The target is a thioredoxin-like fold domain-containing protein from unclassified Gammaproteobacteria.

Target sequence: MHIRFVKKIKADGNPCRKCIEVEQRLKDAGLLSRIDQIVIADETDLQSEGMRLAREYKVETAPFFIVENDAGETMVYTIFLKFLKEVLQPELTQKHHVSS

Starting nanobody, numbered sequentially along the chain: QVQLVESGGGSVQAGGSLRLSCAASGNISSIKQMGWFRQGPGKEREGVASIGTSDGSTYYTDSVKGRFTISQDNAKNTIYLQMNSLKPEDTAMYFCAGALVKISTPIYPYDMDYWGRGTQVTVSS

Here is the predicted structure of the unmutated complex.
Amino acid sequence: MHIRFVKKIKADGNPCRKCIEVEQRLKDAGLLSRIDQIVIADETDLQSEGMRLAREYKVETAPFFIVENDAGETMVYTIFLKFLKEVLQPELTQKHHVSS
Amino acid sequence: QVQLVESGGGSVQAGGSLRLSCAASGNISSIKQMGWFRQGPGKEREGVASIGTSDGSTYYTDSVKGRFTISQDNAKNTIYLQMNSLKPEDTAMYFCAGALVKISTPIYPYDMDYWGRGTQVTVSS
């Protein structure tokens, strides 16, 4: 399993606030080591790798996660809590019980 | 905690060379990417070169390709930036940085978790 964390730099040059918050939550939970690569979507450079990935997967928000399994199948997560529950900590939260 | 200490900055004439060093100490096994950034007068801090600490993969910004070389010495927990064919536009404060996660290219200050204090490089014409 390979996990890419796509973070955004906004058109005004500032980091995306939600991206900062999500990364800090991963750090606080000791889960940052589960991320294989960080990729930047730089809105001032539409050819940046993260902007190309956002276009490829038709993602309009940030941050998002791209999860590739061993069979080469790709899942894209735009909702952090869903990513956490389904990918990082499936045994800690039941898929049929949603409390947010 | 990780501490990064740069050395090797100074003044040189255009066409000259300098070698920067960045010594890492503390919990260095947690660092997955290291790199060099620079900030010139009135400019934003920009990524110059980086190296993956595990696989040795390298990245260079276009303006330094063929002139600068990043390398690592795992025995000394040190990375280097060999800067050749220096130009006045290379004049900047150079910073060493480290990240807890491998970073896609190009590298941004936003990706880095640890910073050195910087070392000045001045290239006169």
């Amino acid at each position: 399993m390979h996990i890419r964390f796509v973070k955004k730099i906004k058109a005004d040059g500032n980091p995306c606030r939600k991206c900062i918050e999500v990364e800090q939550r991963l750090k606080d939970a000791g889960l940052l080591s589960r991320i294989d690569q960080i990729v930047i979507a730089d809105e001032t450079d539409l050819q940046s790798e993260g902007m190309r990935l956002a276009r490829e997967y038709k993602v309009e928000t940030a941050p998002f996660f791209i999860v590739e399994n061993d069979a080469g199948e790709t899942m894209v997560y735009t909702i952090f809590l869903k990513f956490l529950k389904e990918v990082l900590q499936p045994e800690l939260t039941q898929k049929h019980h949603v409390s947010s | 905690q990780v501490q990064l200490v740069e050395s090797g900055g100074g003044s040189v004439q255009a066409g000259g060379s300098l070698r920067l060093s960045c010594a890492a100490s503390g919990n260095i096994s947690s660092i997955k990417q290291m790199g060099w950034f620079r900030q010139g007068p009135g400019k934003e801090r920009e990524g110059v070169a980086s190296i993956g600490t595990s696989d040795g993969s390298t990245y260079y910004t276009d303006s330094v390709k063929g002139r600068f070389t990043i390398s690592q010495d795992n025995a000394k927990n040190t990375i280097y930036l060999q800067m050749n064919s220096l130009k006045p536009e290379d004049t900047a404060m150079y910073f060493c940085a480290g990240a807890l996660v491998k970073i896609s290219t190009p590298i941004y200050p936003y990706d880095m978790d640890y910073w050195g204090r910087g070392t000045q490089v001045t290239v006169s014409s």

Nothing here was measured: the structures and outcomes are all computational predictions.

## Variant 1: S104R + Y108E

S104R + Y108E was predicted to diminish binding sharply. In the nanobody's CDR3 loop, S104 had formed a backbone hydrogen bond with the target's strand residue I38, touched V39 and hydrogen-bonded to E49. Binder Y108 had rested against target I9 and I40 and hydrogen-bonded to D42. The variant found no reliable placement, though a glutamate beside the acidic D42 is one plausible liability.

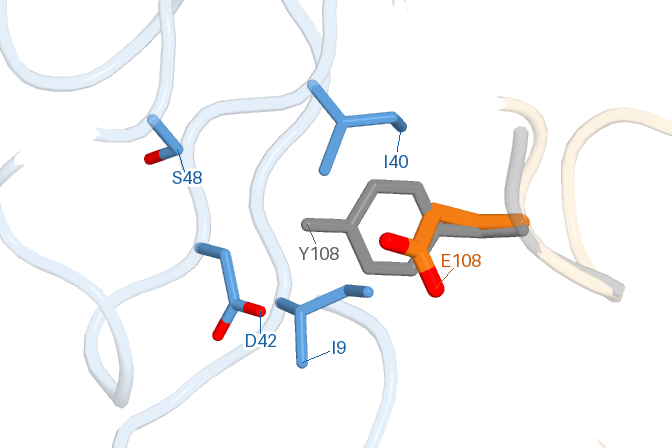
Y108E laid onto the earlier pose near target I9, I40 and D42, with the old side chain gray, the new one orange and target residues blue. These views use one predicted model apiece and draw its polar contacts as dashes; the discussion ignores those that don't recur across predictions.

## Variant 2: S104Q + Y110V

Computed binding fell steeply with S104Q + Y110V. The binder's Y110, also in CDR3, had spread across target K7, I9, P15, I20 and I40. Valine offers much less surface and glutamine is longer than serine, but the model could not settle on a complex, leaving the cause open.

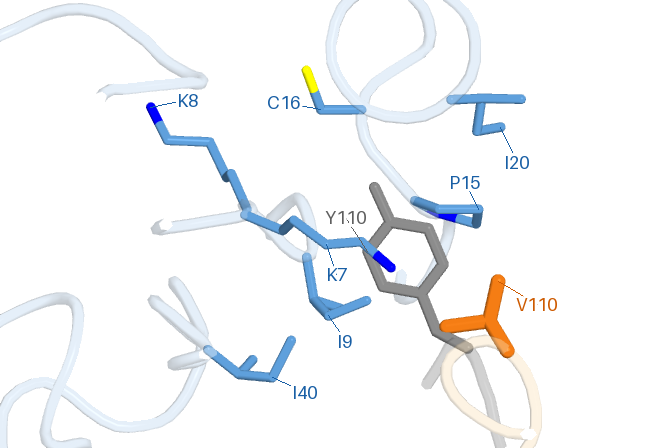
Y110V with target K7, I9, P15, I20 and I40.

## Variant 3: S104A + Y110L

The calculation strongly disfavored S104A + Y110L. Alanine lacks the hydroxyl that S104 offered to target E49, and leucine replaces a flat ring with a branched chain. Either loss might have mattered, but the binding geometry was too uncertain to tell.

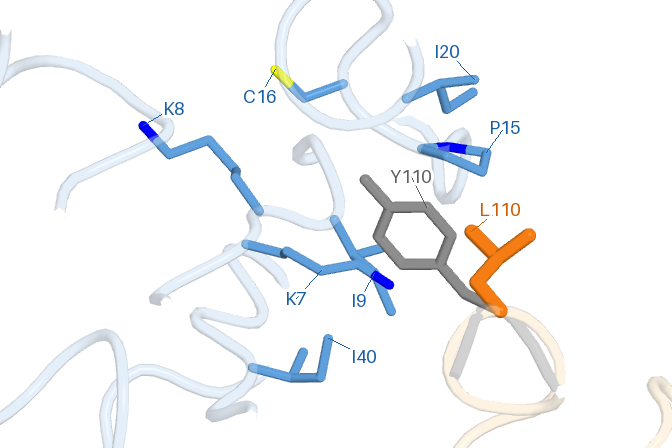
Y110L laid onto the earlier pose near target K7, I9, P15 and I20.

## Variant 4: L100I + S104T

With L100I + S104T, the modelled interface deteriorated badly. In CDR3, I100 kept leucine's contact with the target's helical L32 and added S33. T104 hydrogen-bonded to target Q37 and E49 but lost the backbone bond to I38, while binder I103 also left I38. Threonine's branch may have disturbed the way the loop lies along that strand.

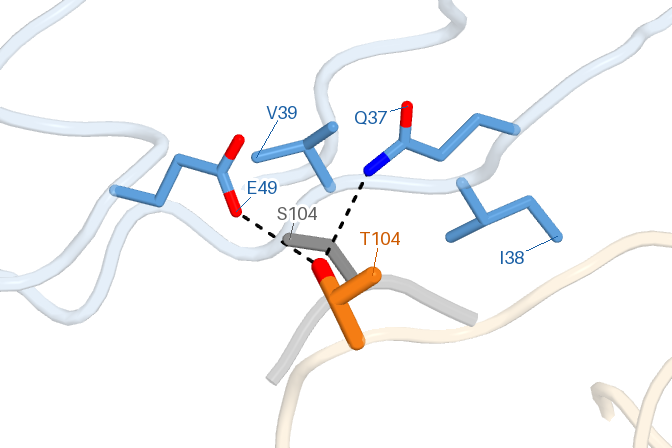
S104T with target Q37, I38, V39 and E49.

## Variant 5: S104I + Y108W

S104I + Y108W was predicted to bind far more weakly. Both swaps added bulk and removed a hydroxyl, where the original residues had hydrogen-bonded to target E49 and D42. That suggests a poor match to these acidic partners, although no dependable structure emerged.

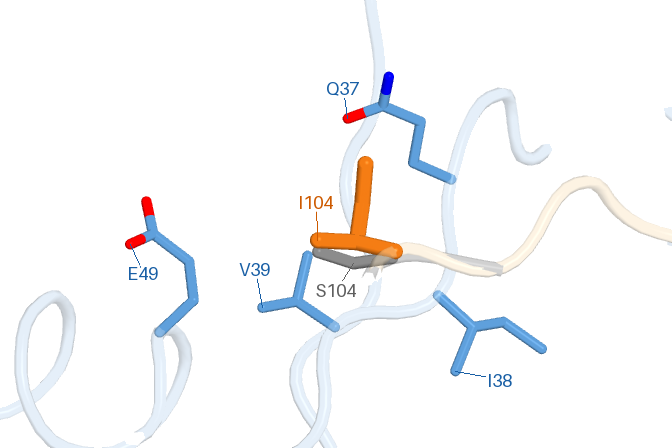
S104I with target Q37, I38, V39 and E49.

## Variant 6: L100P + D111Y

L100P + D111Y was predicted to boost binding, and both swaps were carried forward into the current lead. P100 still touched target L32. In CDR3, D111 had formed a salt bridge with target K7 and touched I40. Y111 instead lay against K7, I9, P15 and I40 and hydrogen-bonded to the backbone of K8.

Meanwhile, binder Y110 lost its hold on K7, and S104 left V39. A ring covering nonpolar surface may be worth more here than a salt bridge, though proline could also have helped by stiffening the loop.

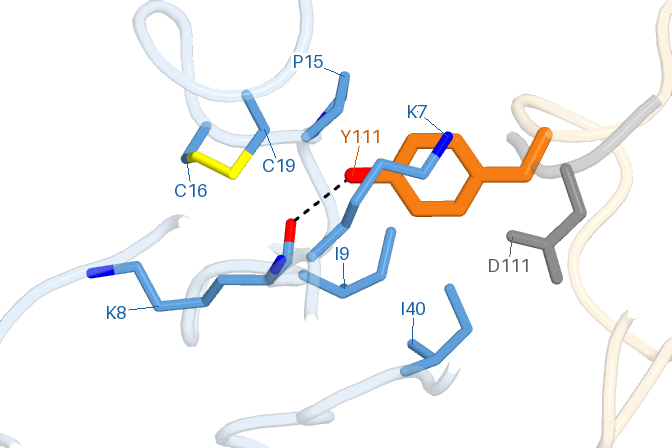
D111Y with target K7, K8, I9, P15 and I40.

## Variant 7: S57R + A99Q

Computed binding dropped heavily for S57R + A99Q. Binder position 57, in CDR2, had no lasting target contact before or after. In CDR3, Q99 only grazed target E23 and I38, where alanine had made no stable contact, and binder S104 slipped off Q37. These small changes do not explain so large a decline.

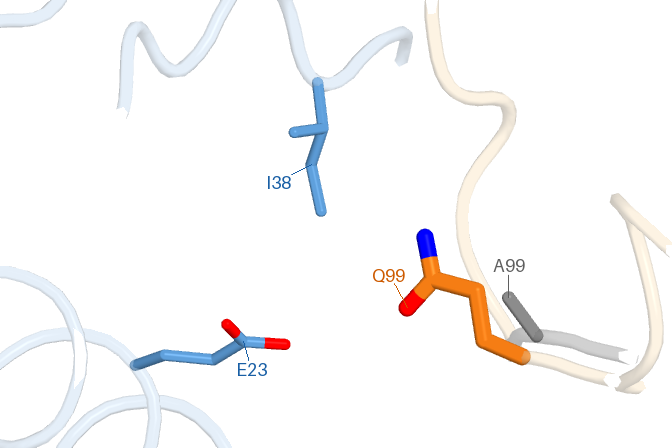
A99Q with target E23 and I38.

## Variant 8: K102S + Y110R

K102S + Y110R was heavily disfavored by the calculation. K102, in CDR3, had bonded to target I38 through its backbone, which serine could also do in principle. Arginine brought a charge to the spot where Y110 had touched the nonpolar target residues P15 and I20. This may be a mismatch, but the model gave no trustworthy arrangement to inspect.

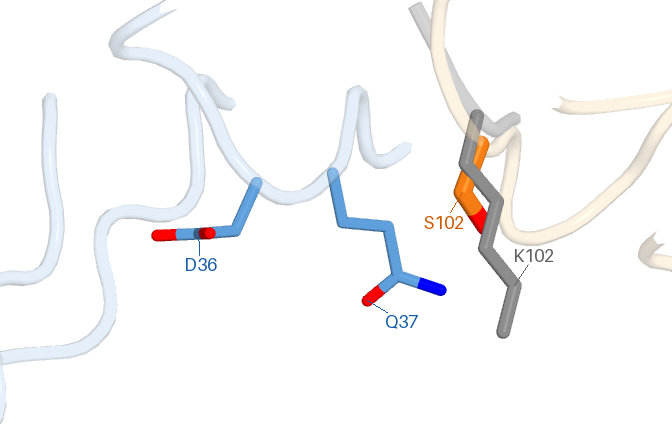
K102S with target D36 and Q37.

## Variant 9: S104F + Y111D

S104F + Y111D was predicted to diminish binding greatly. Phenylalanine cannot reproduce serine's hydrogen bond to target E49, and returning to aspartate removed the ring that covered K7, I9, P15 and I40. The nanobody's position became uncertain, and neither swap can be blamed alone.

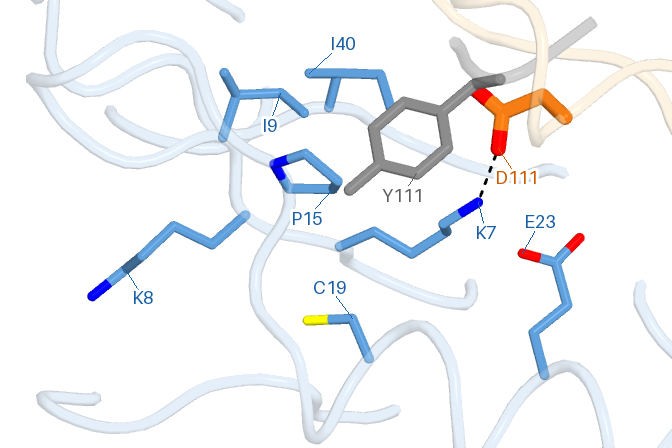
Y111D with target K7, I9, P15 and I40.

## Variant 10: Y110E + Y111D

Predicted binding was much weaker with Y110E + Y111D, and no convincing complex formed. Adjacent rings became acids over a largely nonpolar patch comprising target I9, P15, I20 and I40. The nearby positive charge of target K7 presumably could not make up for the lost packing.

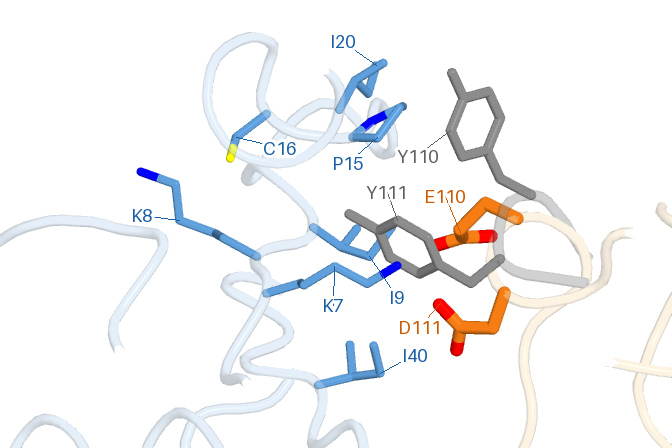
Y110E + Y111D laid onto the earlier pose near target K7, I9, P15, I20 and I40.

## Variant 11: S104Y + Y110L

The modelled interface deteriorated severely with S104Y + Y110L. Y104 kept the backbone bond to target I38 and touched Q37, V39 and E49, but no longer hydrogen-bonded to E49. L110 retained target P15 and lost I20, while binder Y111 came away from P15. Extra bulk at 104 apparently did not offset these losses.

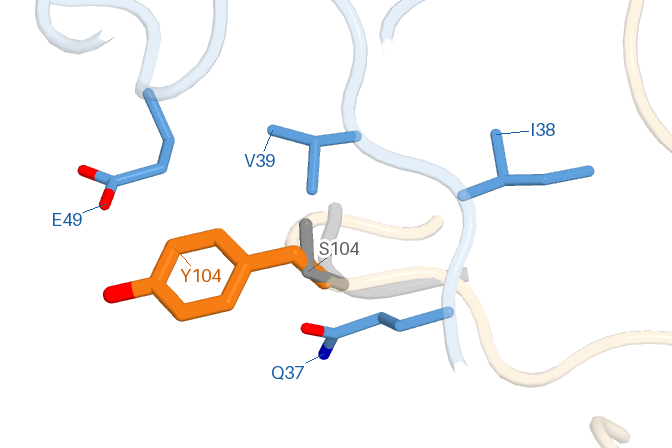
S104Y with target Q37, I38, V39 and E49.

## Variant 12: I103T + S104T

I103T + S104T sent computed binding far down. In CDR3, I103 had leaned on target I38, which the smaller, more polar threonine only brushed. T104 kept a hydrogen bond to target E49 but, as in variant 4, lost the backbone bond to I38. Binder Y111 also let go of target K7, K8 and I9, suggesting that the disturbance spread along the loop.

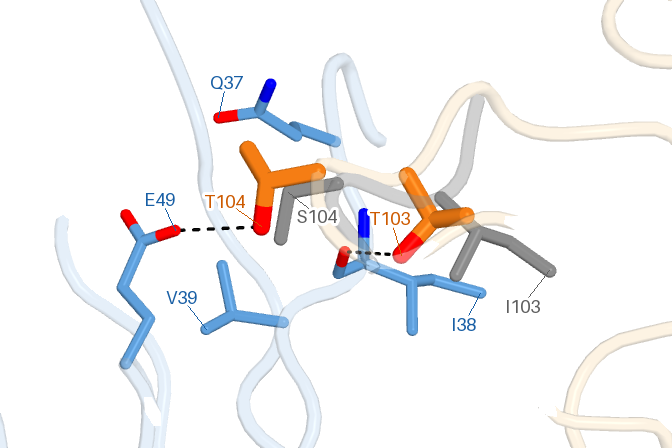
I103T + S104T with target Q37, I38, V39 and E49.

## Variant 13: K102P + Y111D

K102P + Y111D was predicted to bind more weakly than the current lead. P102 preserved the backbone bond to target I38. D111 regained its salt bridge with K7, and binder Y110 again reached K7 and I9, but position 111 lost I9, P15 and the bond to K8. Binder P100 also left target L32, and S104 lost its hydrogen bond to E49. The result fits the idea that tyrosine suits 111 better than aspartate does.

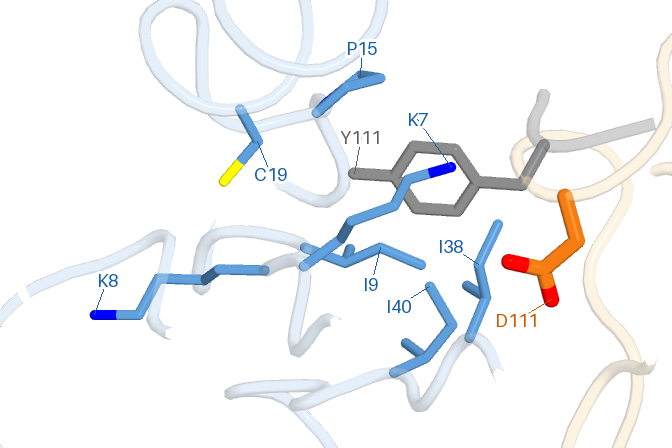
Y111D with target K7, K8, I9, P15 and I40.

## Variant 14: Y108E + Y111W

The calculation came down hard against Y108E + Y111W, which yielded no well-defined complex. Glutamate again replaced a ring beside the target's acidic D42. Tryptophan kept position 111 aromatic, but it is larger than tyrosine and lacks the hydroxyl that probably reached the backbone of target K8.

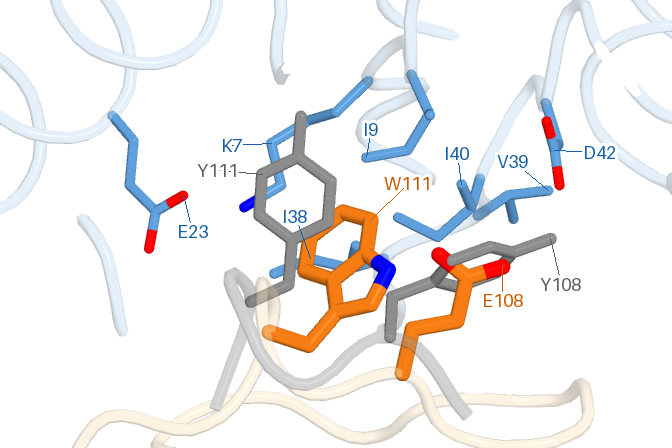
Y108E + Y111W laid onto the earlier pose near target K7, I9, I40 and D42.

## Variant 15: K102P + Y110H

Computed binding went up with K102P + Y110H, and this variant became the current lead. P102 kept the backbone bond to target I38, necessarily through its carbonyl, since proline has no amide hydrogen. H110 still touched target P15 but gave up I20.

The new contacts appeared elsewhere: binder T105 settled against target V39 and E49 and hydrogen-bonded to the backbone of I40. A stiffer loop, a smaller ring at 110, or both may have let CDR3 follow the target's strand further.

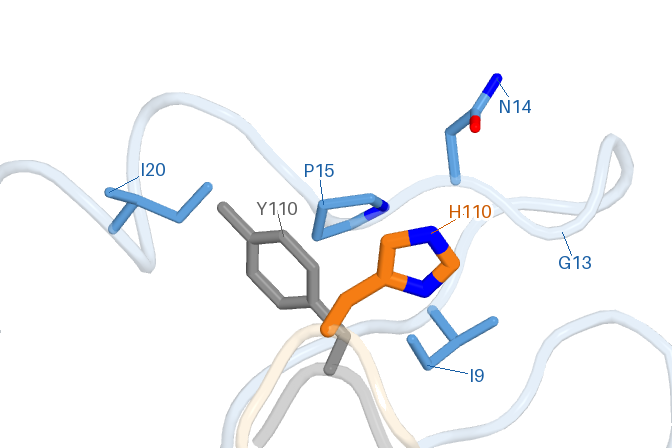
Y110H with target I9, P15 and I20.

## Variant 16: I103M + Y111M

I103M + Y111M was predicted to diminish binding substantially. M103 only skimmed target Q37 and I38. Y111 had covered target K7, K8, I9, P15 and I40 and hydrogen-bonded to the backbones of K8 and C16, whereas M111 touched just I38 and I40. Binder P100 lost target L32, and T105 lost its bond to I40. Nonpolar character alone seems insufficient, perhaps because flexible methionines lack the shapes they replaced.

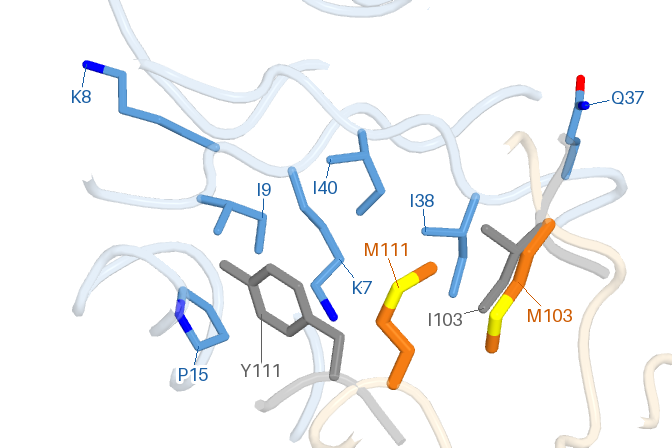
I103M + Y111M with target K7, K8, I9, P15, I38 and I40.

## Variant 17: Y108N + Y111F

Y108N + Y111F was predicted to bind much more weakly. Asparagine gave up the ring that lay on target I9 and I40, while phenylalanine removed the hydroxyl that likely anchored position 111 to the target's backbone. With no credible placement for the variant, the two costs could not be separated.

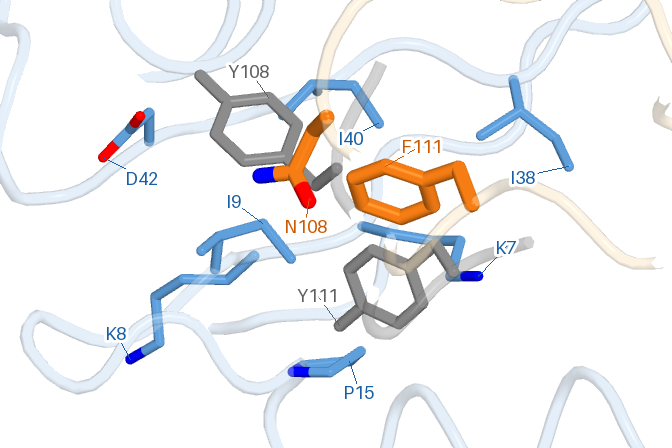
Y108N + Y111F with target K7, K8, I9, I40 and D42.

## What the target wants

The best design overall was variant 15, carrying L100P + K102P + Y110H + D111Y. It had a confidently modelled interface and was predicted to bind far more tightly than the starting nanobody.

Final sequence: QVQLVESGGGSVQAGGSLRLSCAASGNISSIKQMGWFRQGPGKEREGVASIGTSDGSTYYTDSVKGRFTISQDNAKNTIYLQMNSLKPEDTAMYFCAGAPVPISTPIYPHYMDYWGRGTQVTVSS

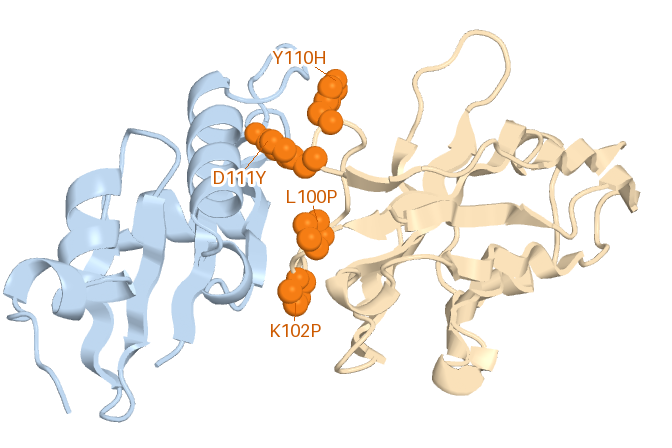
The final complex, with the target pale blue, the binder pale orange and the side chains that differ from the start as orange spheres.

The predictions favor a CDR3 that runs along the target's Q37 to I40 strand, held by backbone bonds from binder positions 102 and 104 to I38 and by T105 bonding to I40. Nonpolar V101 and I103 support it around target L32, I35 and I38, and prolines fit at binder 100 and 102. Small, polar serine looks best at 104, where it reaches target E49. Every variant that replaced it fared much worse, although each also carried another swap.

The calculations also favor tyrosines at binder 108 and 111, combining rings against target I9 and I40 with hydrogen bonds to D42 and to the K8 and C16 backbones, respectively. Position 110 accommodated tyrosine or histidine beside target P15. Binder D113 kept a salt bridge with target K27 despite the nearby acidic E23, but was never varied.

Since swaps always came in pairs, the cautions are inferences. The predictions argue against bulky or branched residues at binder 104, threonine or methionine at 103, aliphatic or charged residues at 110, and giving up either the ring or the hydroxyl at 108 and 111.